Designing a minibinder against a Bacteroidota sensor of ECF-type sigma factor

The target is the sensor of ECF-type sigma factor from Bacteroidota: MRKLILLVGMVMFATATFAQSDTDYLEYSRSVLKAEKKAMVSEALMLNDSLGKIFWPLYNEFNEKLYAIESKNYEVILDYAANYEKMTDEKAEELWKAYHAAELERLKLMGTYFNKFKKALSAGTAVKYMQIENKIDVMIDASVALEIPLVEVKK

The starting binder: KLTKLEKKILKRKKRREKIKEDLDELVEEYAEENGNPTETFILSTLVDIFHPFQGYFADVFEKAELANE

Co-folded model of the target and the binder:
Amino acid sequence: MRKLILLVGMVMFATATFAQSDTDYLEYSRSVLKAEKKAMVSEALMLNDSLGKIFWPLYNEFNEKLYAIESKNYEVILDYAANYEKMTDEKAEELWKAYHAAELERLKLMGTYFNKFKKALSAGTAVKYMQIENKIDVMIDASVALEIPLVEVKK
Amino acid sequence: KLTKLEKKILKRKKRREKIKEDLDELVEEYAEENGNPTETFILSTLVDIFHPFQGYFADVFEKAELANE
């Protein structure tokens, strides 16, 4: 009786932890990334108080829009996972087009805000900030790509 | 007792932990060679970002696999 209760408890705990940590992981990871990116940018740019008062409101405006675009891409990946075992040509094309459109949106946003950062501060500072954004994008893309299987269309 | 698919999932998880360990080693080597605190901080932070994002999307696809078992 006591050993069976302990075994059932361990199985339930492991199953619940697996399910809950999977669901909360993305939201937590994005929250941690938000804080860590701000620290990286602060450390790398070393702006004085005057320049910081100009930069940080623009940074927040840009990052709010970027977060919304990134959310679209994560939704595409989740939809891909949900349809992976029953994938059709039509659904595969739909997913790729949605991802491609979000990427075009992101690149346009980056170009628009590069010009805003350049005007508000300098070209050098704007480039350095965009390099940090690119380093983050490449790292996340690599981490995700390792886990996304190649599409296999089913009939 | 673990199913065949559950054993595969644990093996993939072990490999992801190994990737994390190897990346942490590379950061330590970079820090010793470079000595630039800002570049080291950036690299270390990028490596710390990698693992939880990899883990989340691994779990998403593994959950879909388990549902089809």

All structures and binding outcomes here are computer predictions, based on how a model rates the interface, and none is measured.

What do L46K, F50Y and Y56L do to the starting binder, the first parent sequence?

Prediction: The design scores far below it and is dropped. Binder L46 rests against target K135, I136 and M139, whereas lysine finds no steady partner. Binder position 50 gives up target A142 and L146, position 56 gives up target L78, and the binder shifts. Lost hydrophobic packing is a likely cause, though no substitution can be singled out.

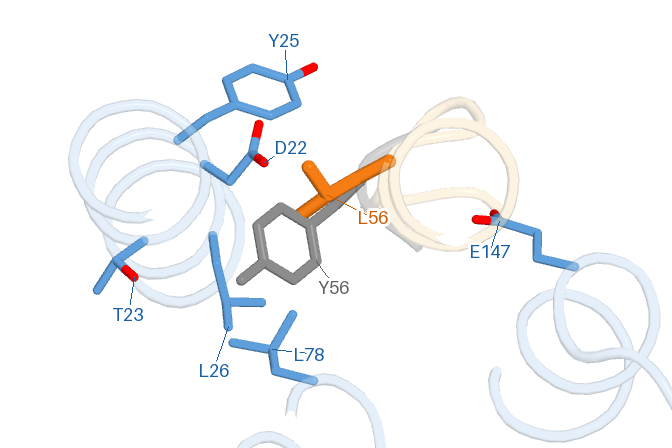
Y56L near target D22, Y25 and L26, with the old side chain gray, the new one orange and target residues blue. Throughout, dashed lines are the polar contacts of just the one model drawn; a bond that most other predictions lack is treated as absent in the text.

How does F41M fare?

Prediction: It is expected to hurt, so phenylalanine stays. Methionine still reaches target M40 and E43 but misses A39, and binder T38 loses its hydrogen bond to target E43. The rigid ring may seat this end of the helix better than a flexible chain does.

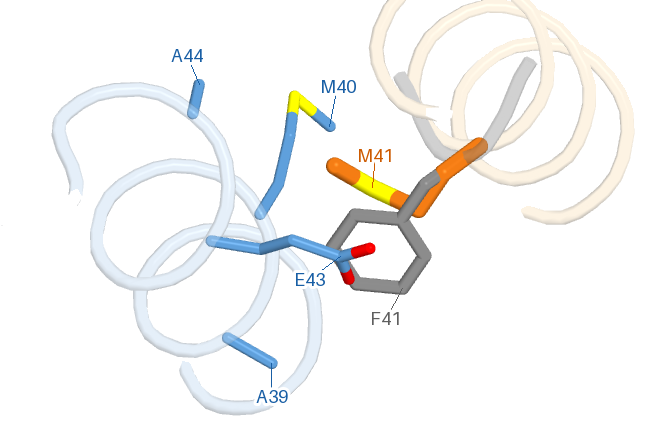
F41M beside target A39, M40 and E43.

What about P52T?

Prediction: This design scores above the parent sequence and replaces it. Proline only grazes target Y25 and S29, while threonine settles against target S29 and V32. Binder D48 and I49 also gain contact with target E36. Removing a proline from within the binder's second helix plausibly helps the backbone as well as the packing.

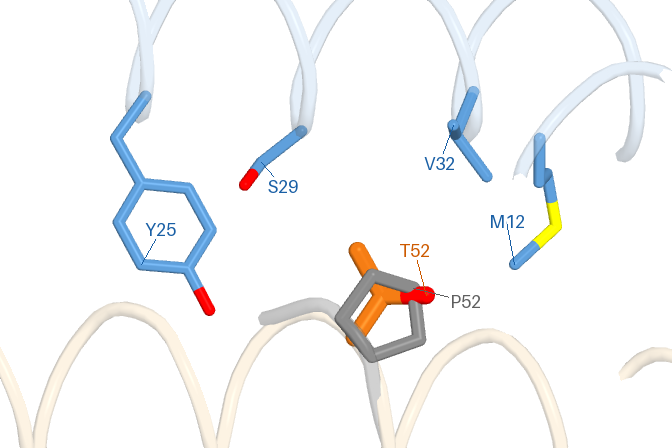
P52T with target Y25, S29 and V32.

With T52 in place, what does Y56F do?

Prediction: It scores about level with the parent sequence and is not kept. Either ring lies against target Y25 and L26, suggesting that the tyrosine hydroxyl adds little.

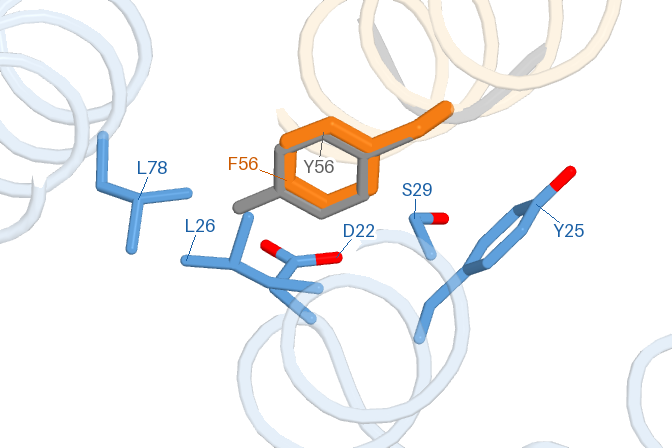
Y56F beside target Y25 and L26.

What happens with D48N?

Prediction: Little changes, and D48 stays. Asparagine removes a negative charge close to target E36 but also gives up most contact with it, so the two effects may cancel.

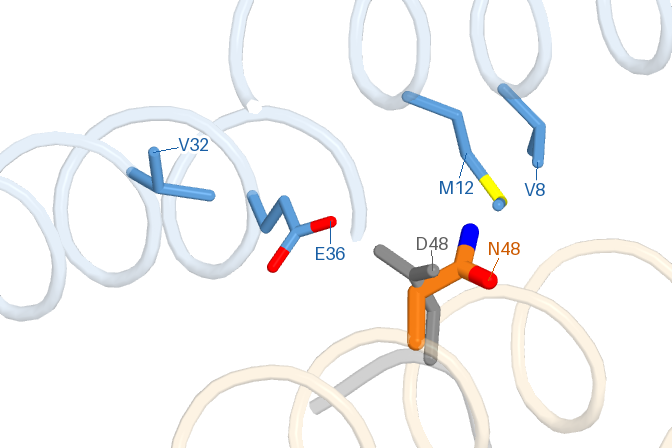
D48N near target V32 and E36.

How do R16K, E28D and F57S fare together?

Prediction: They score below the parent sequence and are discarded. Binder F57 fits among target Y74, I77, I140, S143, V144 and E147, of which serine reaches only E147. Binder position 16 loses its salt bridge to target E147, while D28 gains one to target R2. Vacating the largely hydrophobic pocket is a plausible cost, though it is not tested alone.

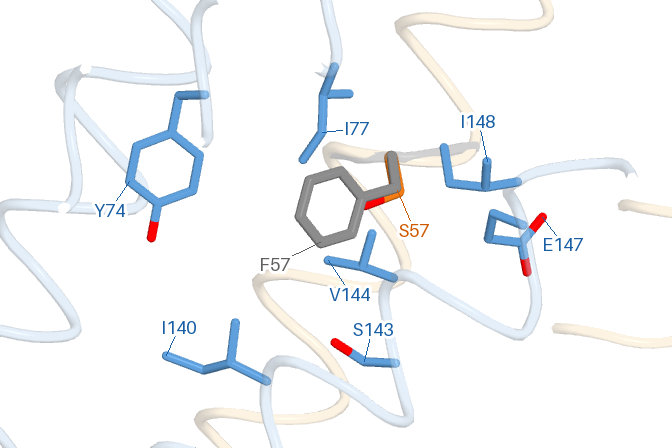
F57S amid target Y74, I77, I140, V144 and E147.

What comes of F41H, S44Y and G55F?

Prediction: The set is expected to hurt greatly and is not kept. Histidine retains target A39 and E43, adding a hydrogen bond to the latter, and neither of the other new rings finds a steady target partner. Binder R16 loses its salt bridge to target E147, but the contacts do not explain so large a drop.

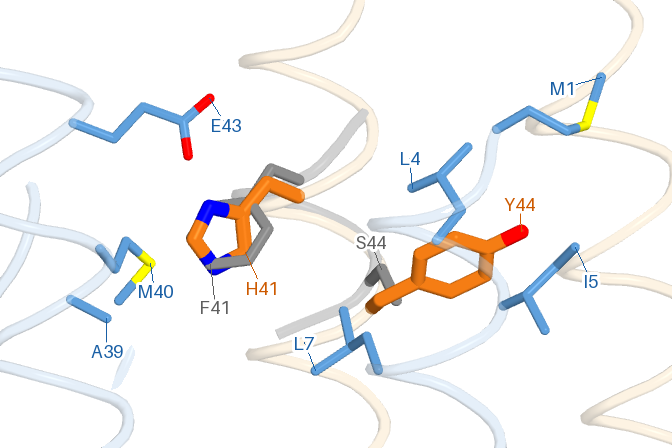
F41H and S44Y with target A39, M40 and E43.

And E39L, T52L and Y56F?

Prediction: The design roughly ties with the parent sequence, which stands. Binder position 39 has no steady target contact either way, L52 meets target S29 and V32 as threonine does, and the ring at 56 keeps its partners. Position 52 thus appears not to need threonine specifically.

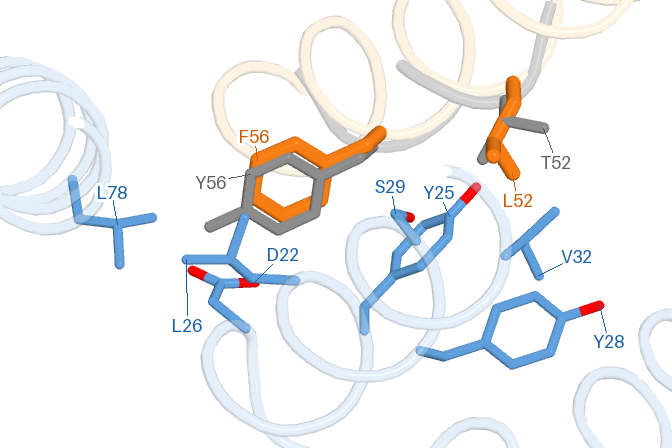
Y56F and T52L near target Y25, L26, S29 and V32.

What is the effect of R16K, F41R and F61W?

Prediction: No clear change is expected, and none is carried forward. Binder position 16 loses its salt bridge to target E147, while R41 trades contact with target A39 for a salt bridge to target E43. Tryptophan spreads onto target Y80, A81 and I148. Gains and losses may offset each other.

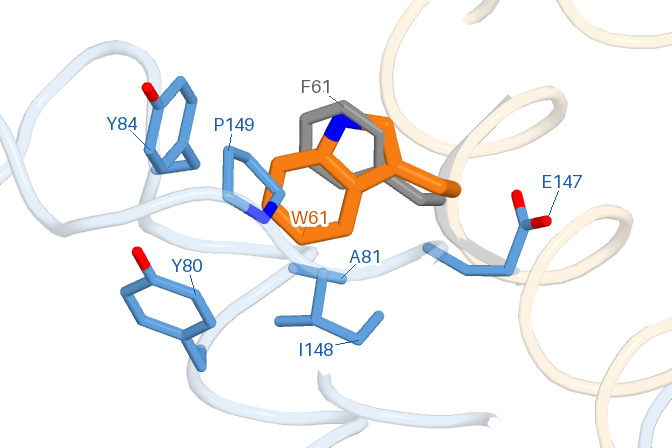
F61W among target Y80, A81, Y84, I148 and P149.

How about D48P, T52L and Q54A?

Prediction: This design scores below the parent sequence and is set aside. Proline loses touch with target E36, alanine forfeits a hydrogen bond to target E147, and leucine keeps target S29 and V32. A proline within the helix may disturb its backbone, although the combination leaves that unproven.

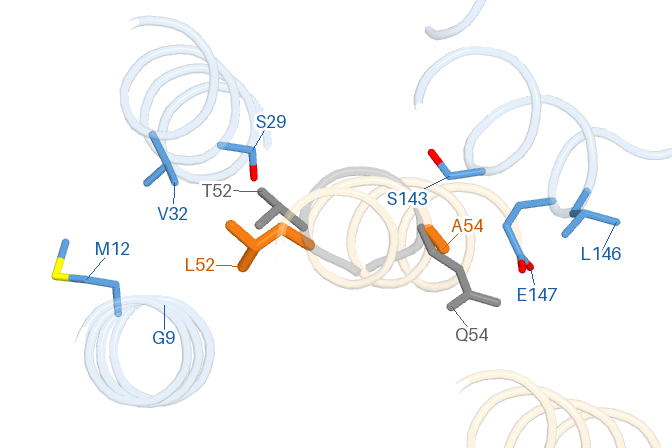
T52L and Q54A with target S29, V32, S143 and E147.

What does Y56E do?

Prediction: It is expected to hurt and is dropped. Glutamate still touches target Y25 and L26 and even hydrogen bonds to the L26 backbone, but binder I49 loses target I140. Since phenylalanine is tolerated here, the likely costs are the missing ring and a new negative charge in the vicinity of target D22.

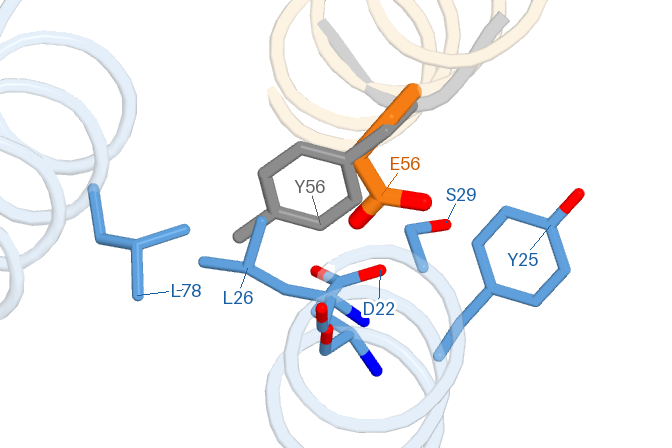
Y56E near target D22, Y25 and L26.

What happens with T45S, Y56F and A64V?

Prediction: Together they are expected to help, and this design becomes the parent sequence. Serine keeps target M40 and forms a hydrogen bond to target E36, where threonine only leans against it. Binder F56 keeps target Y25 and L26, and V64 puts a larger nonpolar group against target A81, which binder F61 now also meets. Y56F alone is neutral, which points toward the other two substitutions without separating them.

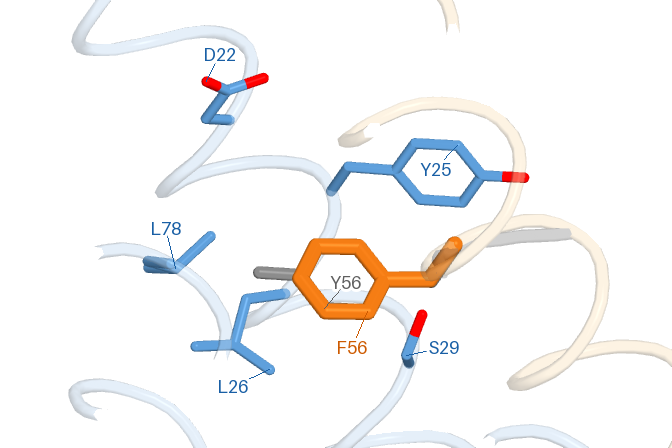
Y56F with target D22, Y25, L26 and L78.

On this parent sequence, how does D59S fare?

Prediction: It scores about the same, so D59 remains. Serine keeps contact with target Y25 and removes a like charge near target D22, suggesting that this repulsion costs little.

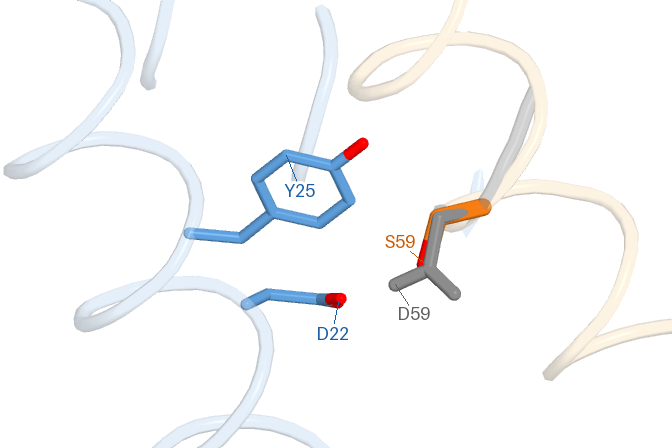
D59S beside target D22 and Y25.

What about R16I, L46S and V60Y?

Prediction: The trio scores below the parent sequence and is not adopted. Binder L46 spans target M40, K135, I136 and M139, while serine reaches only M139. Isoleucine rests on target E147, and tyrosine adds target D22 and A81 and a hydrogen bond to the target L78 backbone. These gains may fail to repay the lost leucine packing, a reading that also fits the design with L46K.

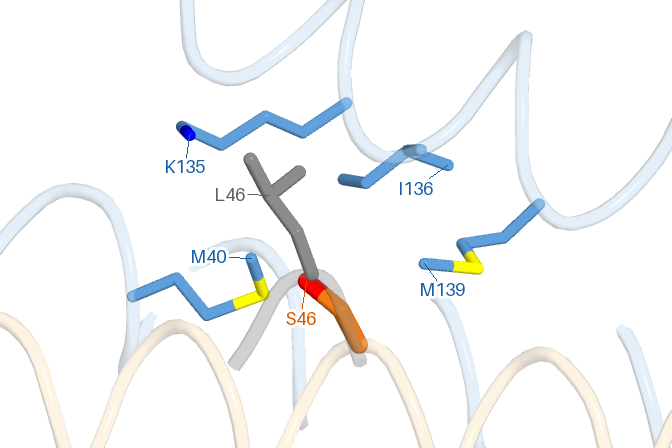
L46S among target M40, K135, I136 and M139.

What does Q54A do by itself?

Prediction: It is expected to make little difference, and Q54 stays. Alanine loses the hydrogen bond to target E147 but keeps a backbone hydrogen bond to target S143, and binder R16 gains a salt bridge to target E147. This hints that D48P burdens the earlier design containing Q54A, though the parent sequences differ.

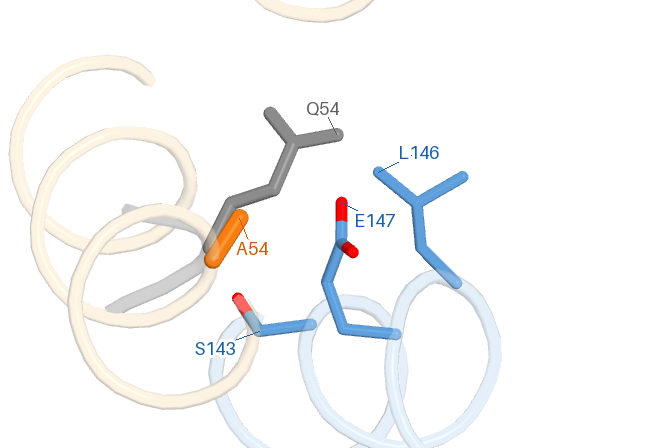
Q54A near target S143, L146 and E147.

How do F56Y, D59F and V64A fare?

Prediction: They come out about even with the parent sequence, which is retained. Binder positions 56 and 64 keep their partners, and F59 lies against target A16, D22 and Y25. Either valine at 64 matters little or the new ring makes up for its loss.

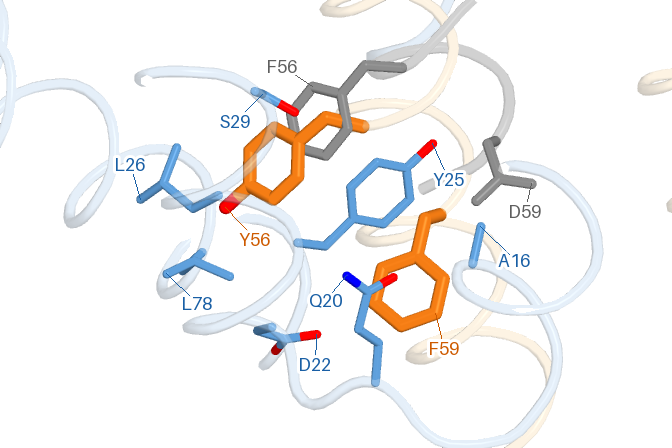
F56Y and D59F with target A16, D22, Y25 and L26.

What is the effect of F53L?

Prediction: Leucine scores below phenylalanine, which stays. The ring touches target S29, R30, L33, Y74 and I140, whereas leucine holds only L33 and I140. Hydrophobic character alone seems insufficient in a pocket this wide.

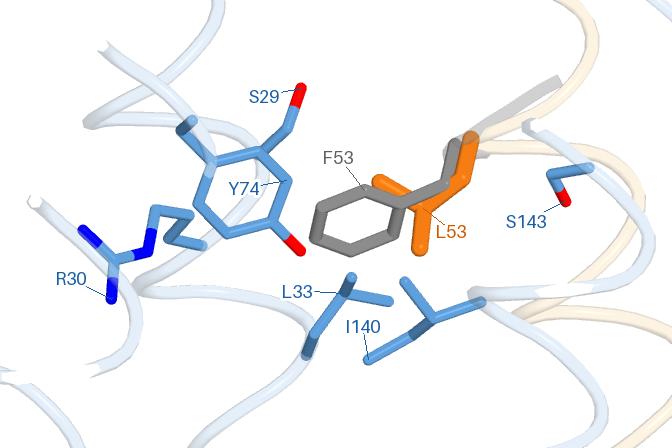
F53L amid target S29, R30, L33, Y74 and I140.

What comes of S45D, A58E and V64A?

Prediction: The design scores far below the parent sequence and is discarded. Aspartate replaces the hydrogen bond to target E36 with a like charge, and glutamate sets another negative charge beside target E147. Alanine still touches target A81. Repulsion at the two acidic sites is the likeliest explanation, with each one's share unknown.

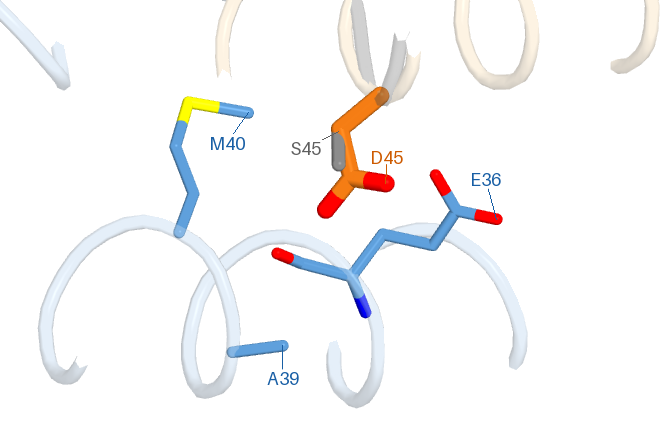
S45D beside target E36, A39 and M40.

The best design overall carries P52T, T45S, Y56F and A64V. It scores far above the starting binder, and its interface is predicted with confidence.

Its sequence: KLTKLEKKILKRKKRREKIKEDLDELVEEYAEENGNPTETFILSSLVDIFHTFQGFFADVFEKVELANE

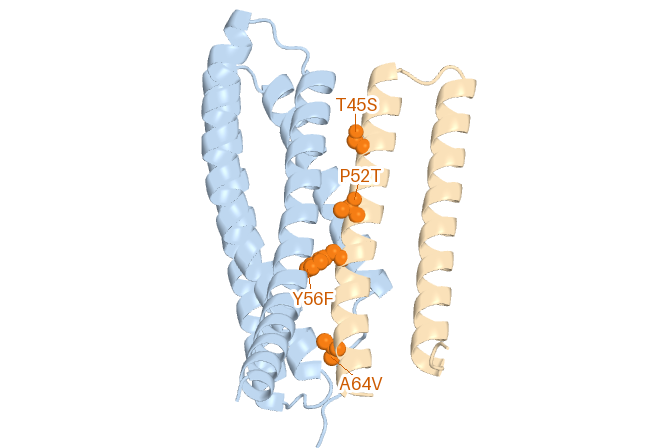
The final complex, with the target pale blue, the binder pale orange and side chains that differ from the start as orange spheres.

What does this target want from a binder?

The predictions favor a helix with large hydrophobic side chains along one face. Binder F53 fills the space around target L33, Y74 and I140, phenylalanine or tyrosine at 56 covers target Y25 and L26, and F41 suits target A39 and E43 better than methionine does. Single substitutions support those choices. Combined substitutions also argue for keeping binder L46 and F50 near target M139, and binder F57 against target I77 and V144.

Around that core, the predictions favor threonine over proline at binder position 52, with leucine apparently tolerated. They also favor serine at 45, hydrogen bonded to target E36, in combination with F56 and V64. Binder positions 54 and 59 are more forgiving. They disfavor shrinking the core side chains, placing proline within the contact helix, and adding acidic residues near target D22, E36 or E147, although removing an existing like charge at binder position 48 or 59 brings no expected gain.